The target is a molybdenum cofactor guanylyltransferase from Paracoccaceae, or possibly one domain of it. The site combines a helix near the start of the chain, the C-terminal helix and several loops, and a 71-residue minibinder faces it with its third and fourth helices and the loop between them.

Target sequence: MVSSRPPAVILAGGLSRRMGGGDKALKPLGSGTLLSHVIARLGAQVSSLALNINGDARRFDVNLPGLADSIPDHPGPLAGILAGMEWAAAAQADWIVTAACDTPFLPADLVVRLCARQEETGAPIVLAASGPGGKPVMHPTFGLWSTALAPALRRDITGGSRRIRDFAERAGLALAPFDGDPFFNVNTPEDLDEARRRLAEYTS

Starting binder sequence: SEVEKLVDAYQKFVKGEMSEEEAVEAVARGLVKHGYKLFDKVMNRLLALTYFQISNFWKKVFFRAEELAAQ

In silico complex, binder last:
Amino acid sequence: MVSSRPPAVILAGGLSRRMGGGDKALKPLGSGTLLSHVIARLGAQVSSLALNINGDARRFDVNLPGLADSIPDHPGPLAGILAGMEWAAAAQADWIVTAACDTPFLPADLVVRLCARQEETGAPIVLAASGPGGKPVMHPTFGLWSTALAPALRRDITGGSRRIRDFAERAGLALAPFDGDPFFNVNTPEDLDEARRRLAEYTS
Amino acid sequence: SEVEKLVDAYQKFVKGEMSEEEAVEAVARGLVKHGYKLFDKVMNRLLALTYFQISNFWKKVFFRAEELAAQ
């Protein structure tokens, strides 16, 4: 049925110090946070939304279910993706969208283009890519995953796999291309300044 | 501009000057006519103006646009 879009999980794992301490997702941007921009843009595109975190999701002050890693001994983005897949499968969804928490300007057509590419290729995993012609840059935290892959992913994680690209290439990977730099991510204070400049441009 | 017209429709809805159903219809028809490039610009503008509660409205817009495109 074409009556609903897939659910999504935002990968916000850990309380790691990625930007001078504290959660990067909570850094201020405009009147909100990096995370609130991701929630607004992704939430419009999906049927339901969850946040992959360890610890108390209420610290983010969002009205979303929190998903802890189901394999806590193997931290990393694959563990967060697995948690999302299992959550979506429990709701009888065949697909899950993944997104990073540090990309406040993610494409408004992210989900539509991931799904269209999946239909074109039949791949069980579609990951976003962007960049000028010829050699697109892969954005592995942005993808569409068949929830049927959860048992295989669990096995590979416990066997030592850590990289999204490596698992995806083995399981069946297609790339969905995007123009420009829509997956601009915020990792440094300079990136945050750039994000603020971009936000100001949209109000003029 | 077309971006300004769609932003205005949402703002009228928020102010109570346009019903939700009317605003959803207006925006959905704009998206069908002009595509996701227009939606990206409108969404960026609304988020920059701190309209963070727009996701439920936009879910309705996308559902309606899919209905219109299927006709």

All structures and effects on binding described here are computed, not measured. Each step makes one substitution in the baseline, the best design up to that point.

The first step is W58F, in the binder's fourth helix, where Trp58 rests against target Ala44. The substitution is flagged as a large predicted gain in affinity and is carried forward. Phe58 only grazes Ala44, while binder Ile54 gains a contact with target Ala40. The smaller ring may let the two helices settle together more comfortably, which would explain a benefit despite its own lighter contact.

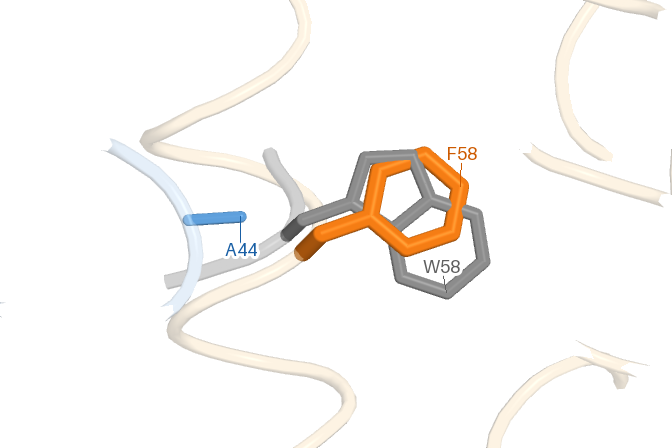
W58F beside target Ala44, with the old side chain in gray, the new one in orange and the target in blue. Throughout, dashed lines are the polar contacts of just the one model drawn; a bond that most other predictions lack is treated as absent in the text.

Step 2 is F63E, further along the same helix, where Phe63 lightly brushes target Val2. This binder is likely on par with the baseline, which stays as it is. Glu63 makes no lasting contact with the target, suggesting that the original touch contributes little.

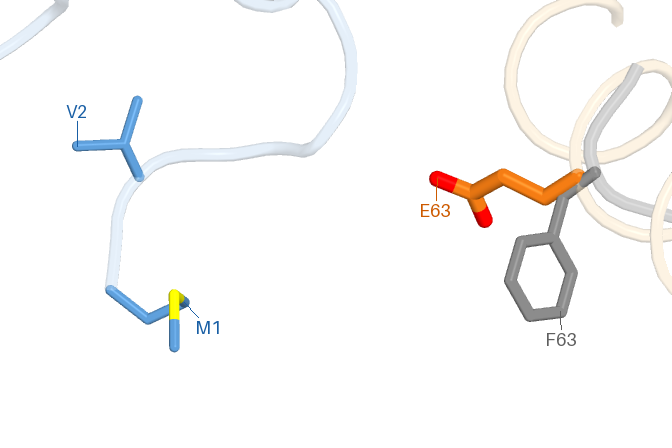
F63E with target Met1 and Val2.

Step 3, M43Q, alters a methionine in the third helix that lies against target Arg41. The substitution is expected to leave affinity intact and is not retained. Gln43 makes only glancing contact with target Arg41, Ala44 and Ala108, and binder Ser55 loses a hydrogen bond to the backbone of target Ala44. Neither that bond nor the methionine's packing seems essential.

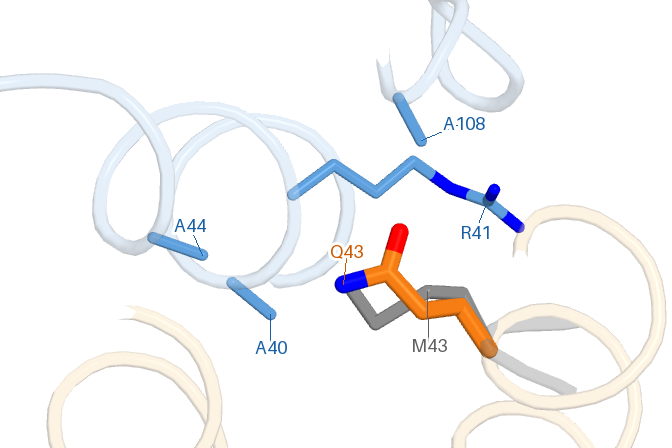
M43Q among target Ala40, Arg41, Ala44 and Ala108.

Step 4 makes T50G in the loop between the binder's third and fourth helices, where Thr50 sits against target Ser31. In the calculations, T50G appears to boost binding, and the baseline becomes W58F+T50G. Gly50 hardly reaches Ser31, and no new contact accounts for the gain. Glycine lacks a side chain and allows backbone angles that the branched threonine resists, so it may ease the turn or relieve crowding.

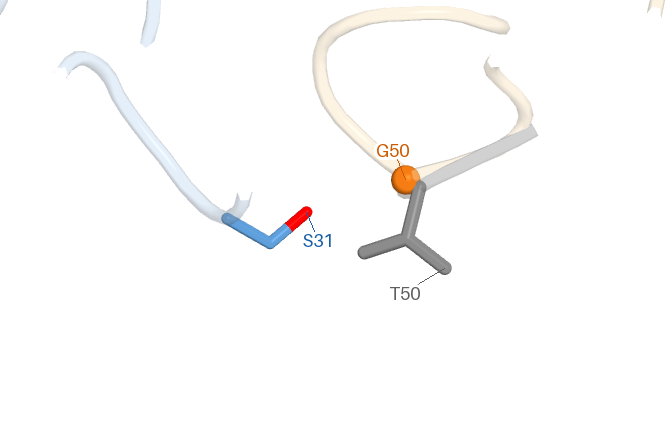
T50G next to target Ser31.

Step 5 is Y36F, at a third-helix tyrosine that leans on target Ala108 and Asp109. In this variant, predicted recognition of the target is intact, and the baseline is unchanged. Phe36 meets the same loop residues, which suggests that the ring supplies the contact and the hydroxyl is dispensable.

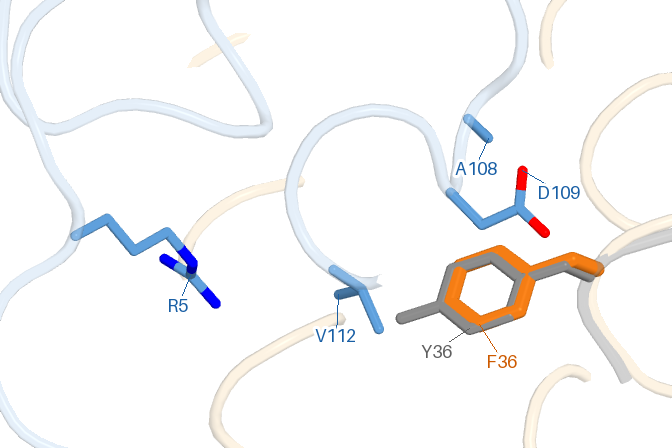
Y36F with target Arg5, Ala108, Asp109 and Val112.

Step 6, K59Q, replaces a fourth-helix lysine that touches target Ala44 and hydrogen-bonds to the backbone of target Ser47. It has no appreciable effect on modelled binding and is set aside. Gln59 keeps the Ala44 contact and bonds instead to the backbone of target Gly43 and Val46. Either long polar side chain can apparently find a backbone partner near the end of this target helix, with or without a positive charge.

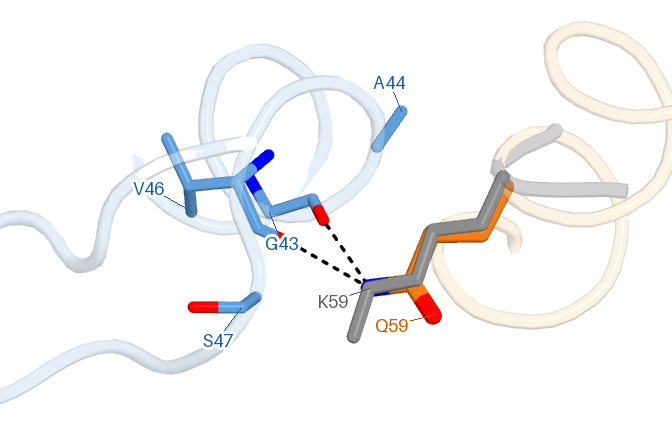
K59Q with target Gly43, Ala44, Val46 and Ser47.

Step 7 introduces F52Y in the binder's loop, where Phe52 nestles against target Gly32, Ser36 and His37. The prediction flags it as roughly neutral for affinity, so Phe52 stays. Tyr52 keeps those contacts, extends to target Ser31, and hydrogen-bonds to His37 and to the backbone of target Leu29, Ser31 and Gly32. Binder Ser55 also gains a bond to the backbone of target Ile39. The added bonds may only repay the cost of stripping water from the polar groups involved.

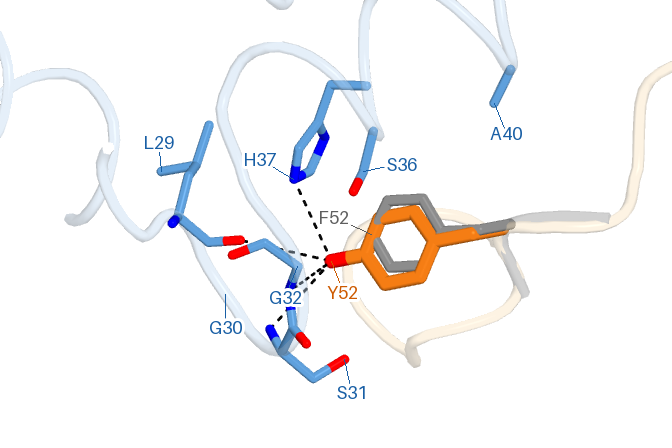
F52Y alongside target Leu29 through Gly32, Ser36 and His37.

Step 8 repeats F63E on the present baseline, in which Phe63 lies against target Met1. The variant is again predicted to bind about as well as the baseline and is not kept. Glu63 still has no stable partner on the target. Chain ends are often mobile, which may be why contact with the target's N-terminus counts for little.

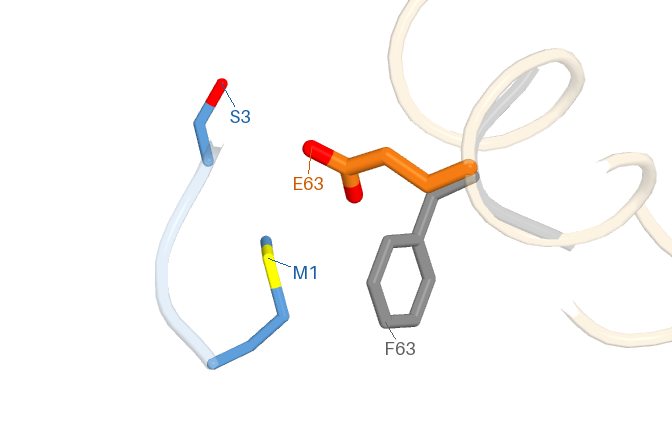
F63E near target Met1 and Ser3.

Step 9 is D40F, in the third helix, where Asp40 hydrogen-bonds to the backbone of target Ala108. This substitution is expected to lower affinity sharply and is rejected. Phe40 presses against target Phe105 and Ala108, and binder Ala48 gains contact with target Tyr202, but the hydrogen bond is gone. A short carboxylate is well suited to accepting a bond from a backbone amide, which a phenyl ring cannot replace. The loss probably reflects that missing bond, the added bulk, or both.

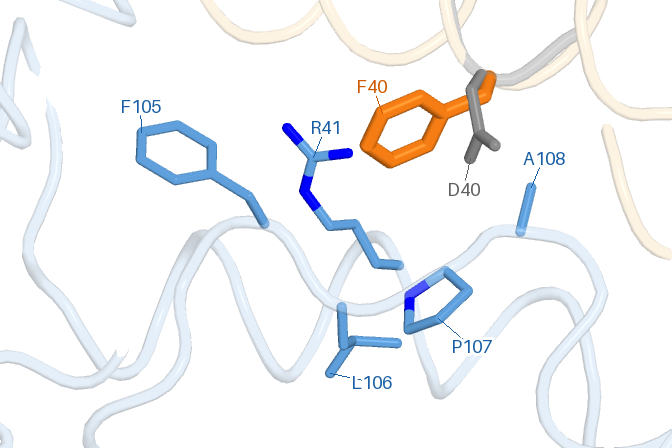
D40F with target Arg41 and Phe105 through Ala108.

Step 10, A48G, removes a methyl group late in the third helix that contacts target Leu199. By the computed ranking it appears to be neutral, and Ala48 remains. Gly48 only skims target Leu199 and Thr203, so the methyl group seems to be a minor part of the interface with the target's C-terminal helix.

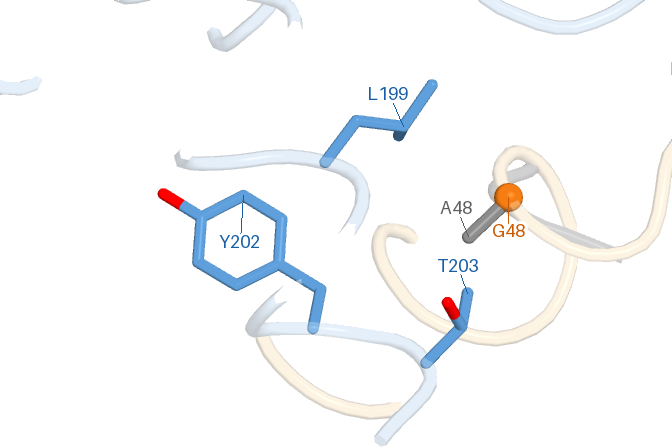
A48G facing target Leu199, Tyr202 and Thr203.

Step 11 is R45L, at a third-helix arginine that donates a hydrogen bond to the backbone of target Tyr202. Modelled recognition of the target is about the same in this variant, and the baseline holds. Leu45 trades the bond for packing against target Thr203, while binder Ser55 gains a bond to the backbone of target Ile39. The changes may offset one another, or each may simply be small.

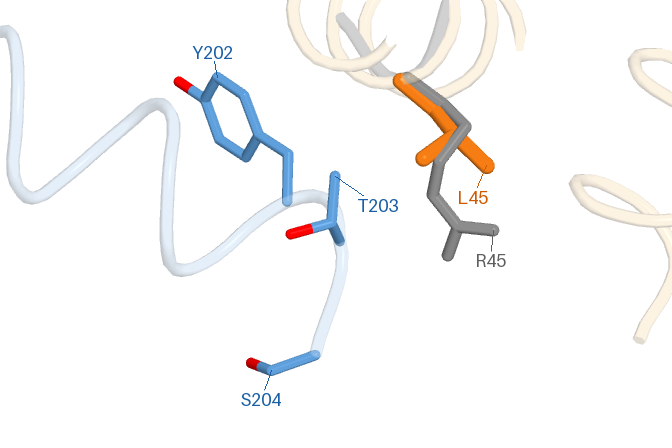
R45L with target Tyr202, Thr203 and Ser204.

Step 12, R45F, puts an aromatic ring in place of the same arginine and its bond to target Tyr202. It has no clear effect on predicted binding and is not adopted. Like leucine, Phe45 lies against target Thr203, and the larger hydrophobic surface seems to bring no advantage.

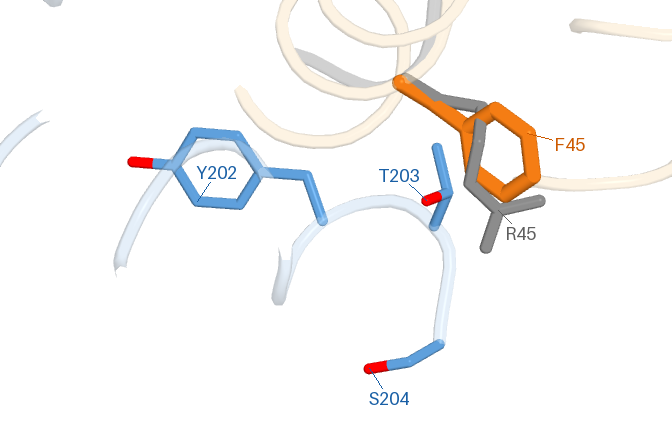
R45F beside target Tyr202, Thr203 and Ser204.

Step 13, R45Q, exchanges that hydrogen-bonding arginine for a shorter, uncharged polar residue. It is flagged as unlikely to alter predicted affinity, so Arg45 stays. Gln45 makes only faint contact with target Tyr202. Since it has neither the arginine's bond nor the packing of leucine and phenylalanine, the simplest reading of all these variants is that binder position 45 contributes little.

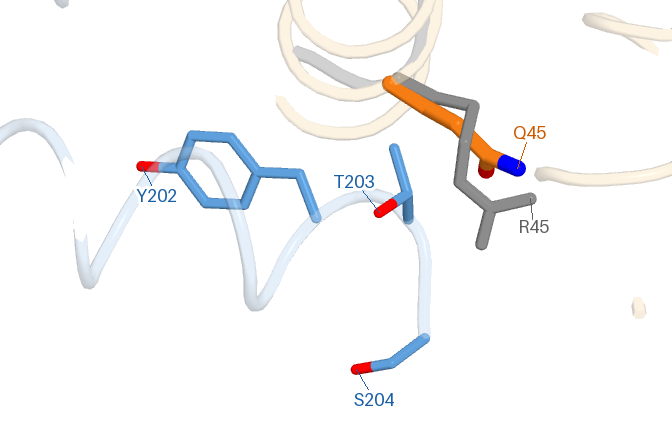
R45Q near target Tyr202, Thr203 and Ser204.

Step 14 is F52L, replacing the loop ring that contacts target Gly32, Ser36 and His37. The resulting binder is predicted to be on par with the baseline, which is retained. Leu52 touches target Ser31 and His37. Elsewhere, binder Ala48 gains contact with target Tyr202, binder Ile54 loses contact with target Ala40, and binder Ser55 shifts its backbone partner from target Ala44 to Ile39. The interface seems able to absorb a smaller hydrophobic residue through modest rearrangement.

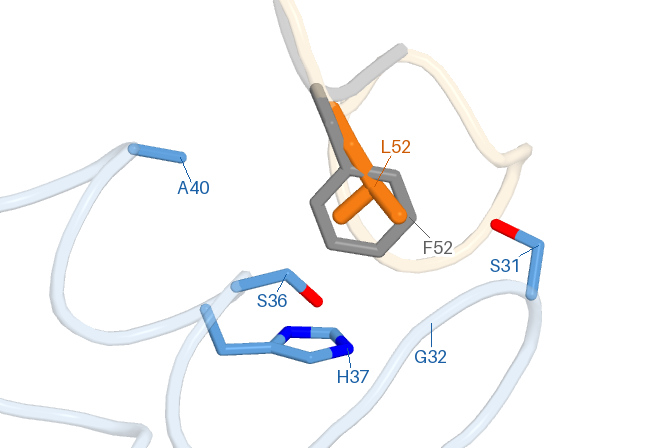
F52L with target Ser31, Gly32, Ser36, His37 and Ala40.

Step 15 makes F39I in the third helix, where binder Phe39 scarcely reaches target Ala108. The substitution is expected to raise affinity, and the baseline becomes W58F+T50G+F39I. The new isoleucine sits more firmly against Ala108, while binder Met43 loses contact with target Arg41 and binder Ser55 moves its hydrogen bond from the backbone of target Ala44 to that of target Ile39. The same Ser55 shift accompanies the neutral F52L, so a better fit of the compact, branched side chain against Ala108 is the more plausible explanation.

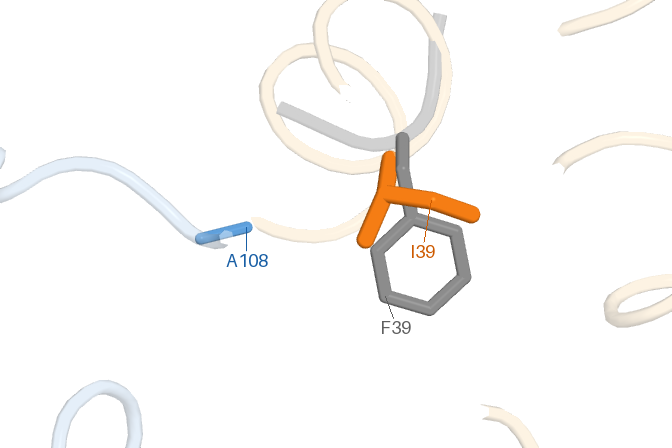
F39I opposite target Ala108.

Step 16 applies F52L to this baseline, in which Phe52 contacts target Ser31, Gly32, Ser36 and His37. In the predictions it again appears neutral, and it is not carried forward. Leu52 keeps the Ser31 and His37 contacts, and binder Arg45 gains a hydrogen bond to the backbone of target Ser204. Every residue tried at position 52 touches His37, which may be enough to make them interchangeable.

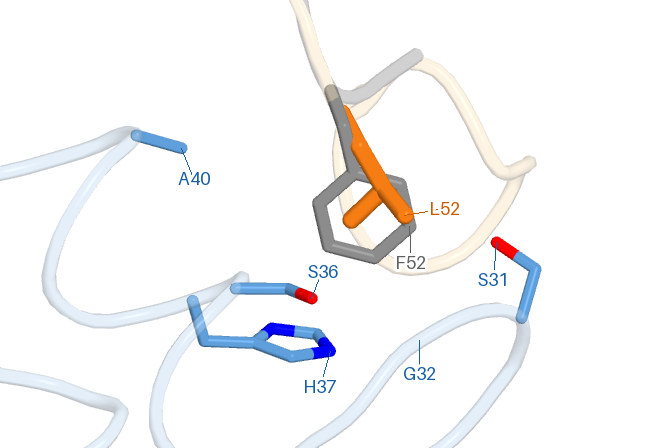
F52L among target Ser31, Gly32, Ser36, His37 and Ala40.

The best design overall is W58F+T50G+F39I. It ranks far above the starting design in predicted binding, and its interface is modelled with confidence.

Final binder sequence: SEVEKLVDAYQKFVKGEMSEEEAVEAVARGLVKHGYKLIDKVMNRLLALGYFQISNFFKKVFFRAEELAAQ

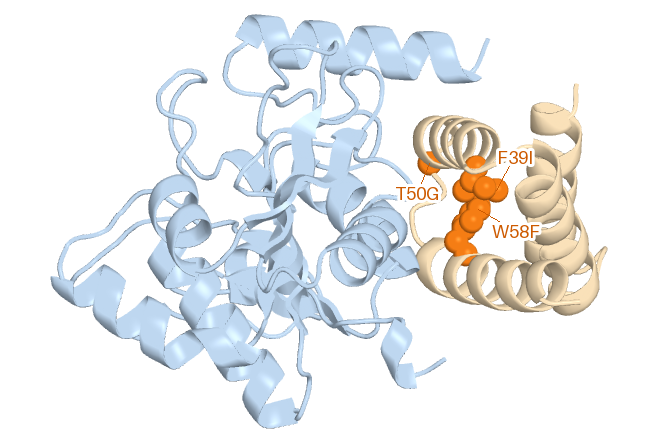
The final complex, with the target in pale blue, the binder in pale orange and the side chains that differ from the start as orange spheres.

The predictions favor a binder that meets this target's small surface residues without excess bulk. Phenylalanine is strongly preferred to tryptophan at binder position 58, opposite target Ala44. Isoleucine is preferred to phenylalanine at position 39, opposite target Ala108, and glycine to threonine at position 50, beside target Ser31. The clearest residue to preserve is binder Asp40, with its hydrogen bond to the backbone of target Ala108, although phenylalanine is the only alternative tested there.

Around these positions, the modelled interface rests on a ring at binder position 36, against target Ala108 and Asp109, and on an aromatic residue or leucine at position 52, against target His37. Lysine or glutamine serves at position 59. Binder Asn44 and Leu47 engage target Arg41, binder Leu49 meets target Thr203, and binder Ser55 and Phe62 lie along the helix bearing target Ala44, but none of these is varied, so their importance is unknown. Binder positions 43, 45, 48 and 63 tolerate the substitutions tried without benefiting from them. The predictions argue against trading the polar contact at position 40 for a bulky ring, and against assuming that a larger side chain or additional hydrogen bonds will make a better binder.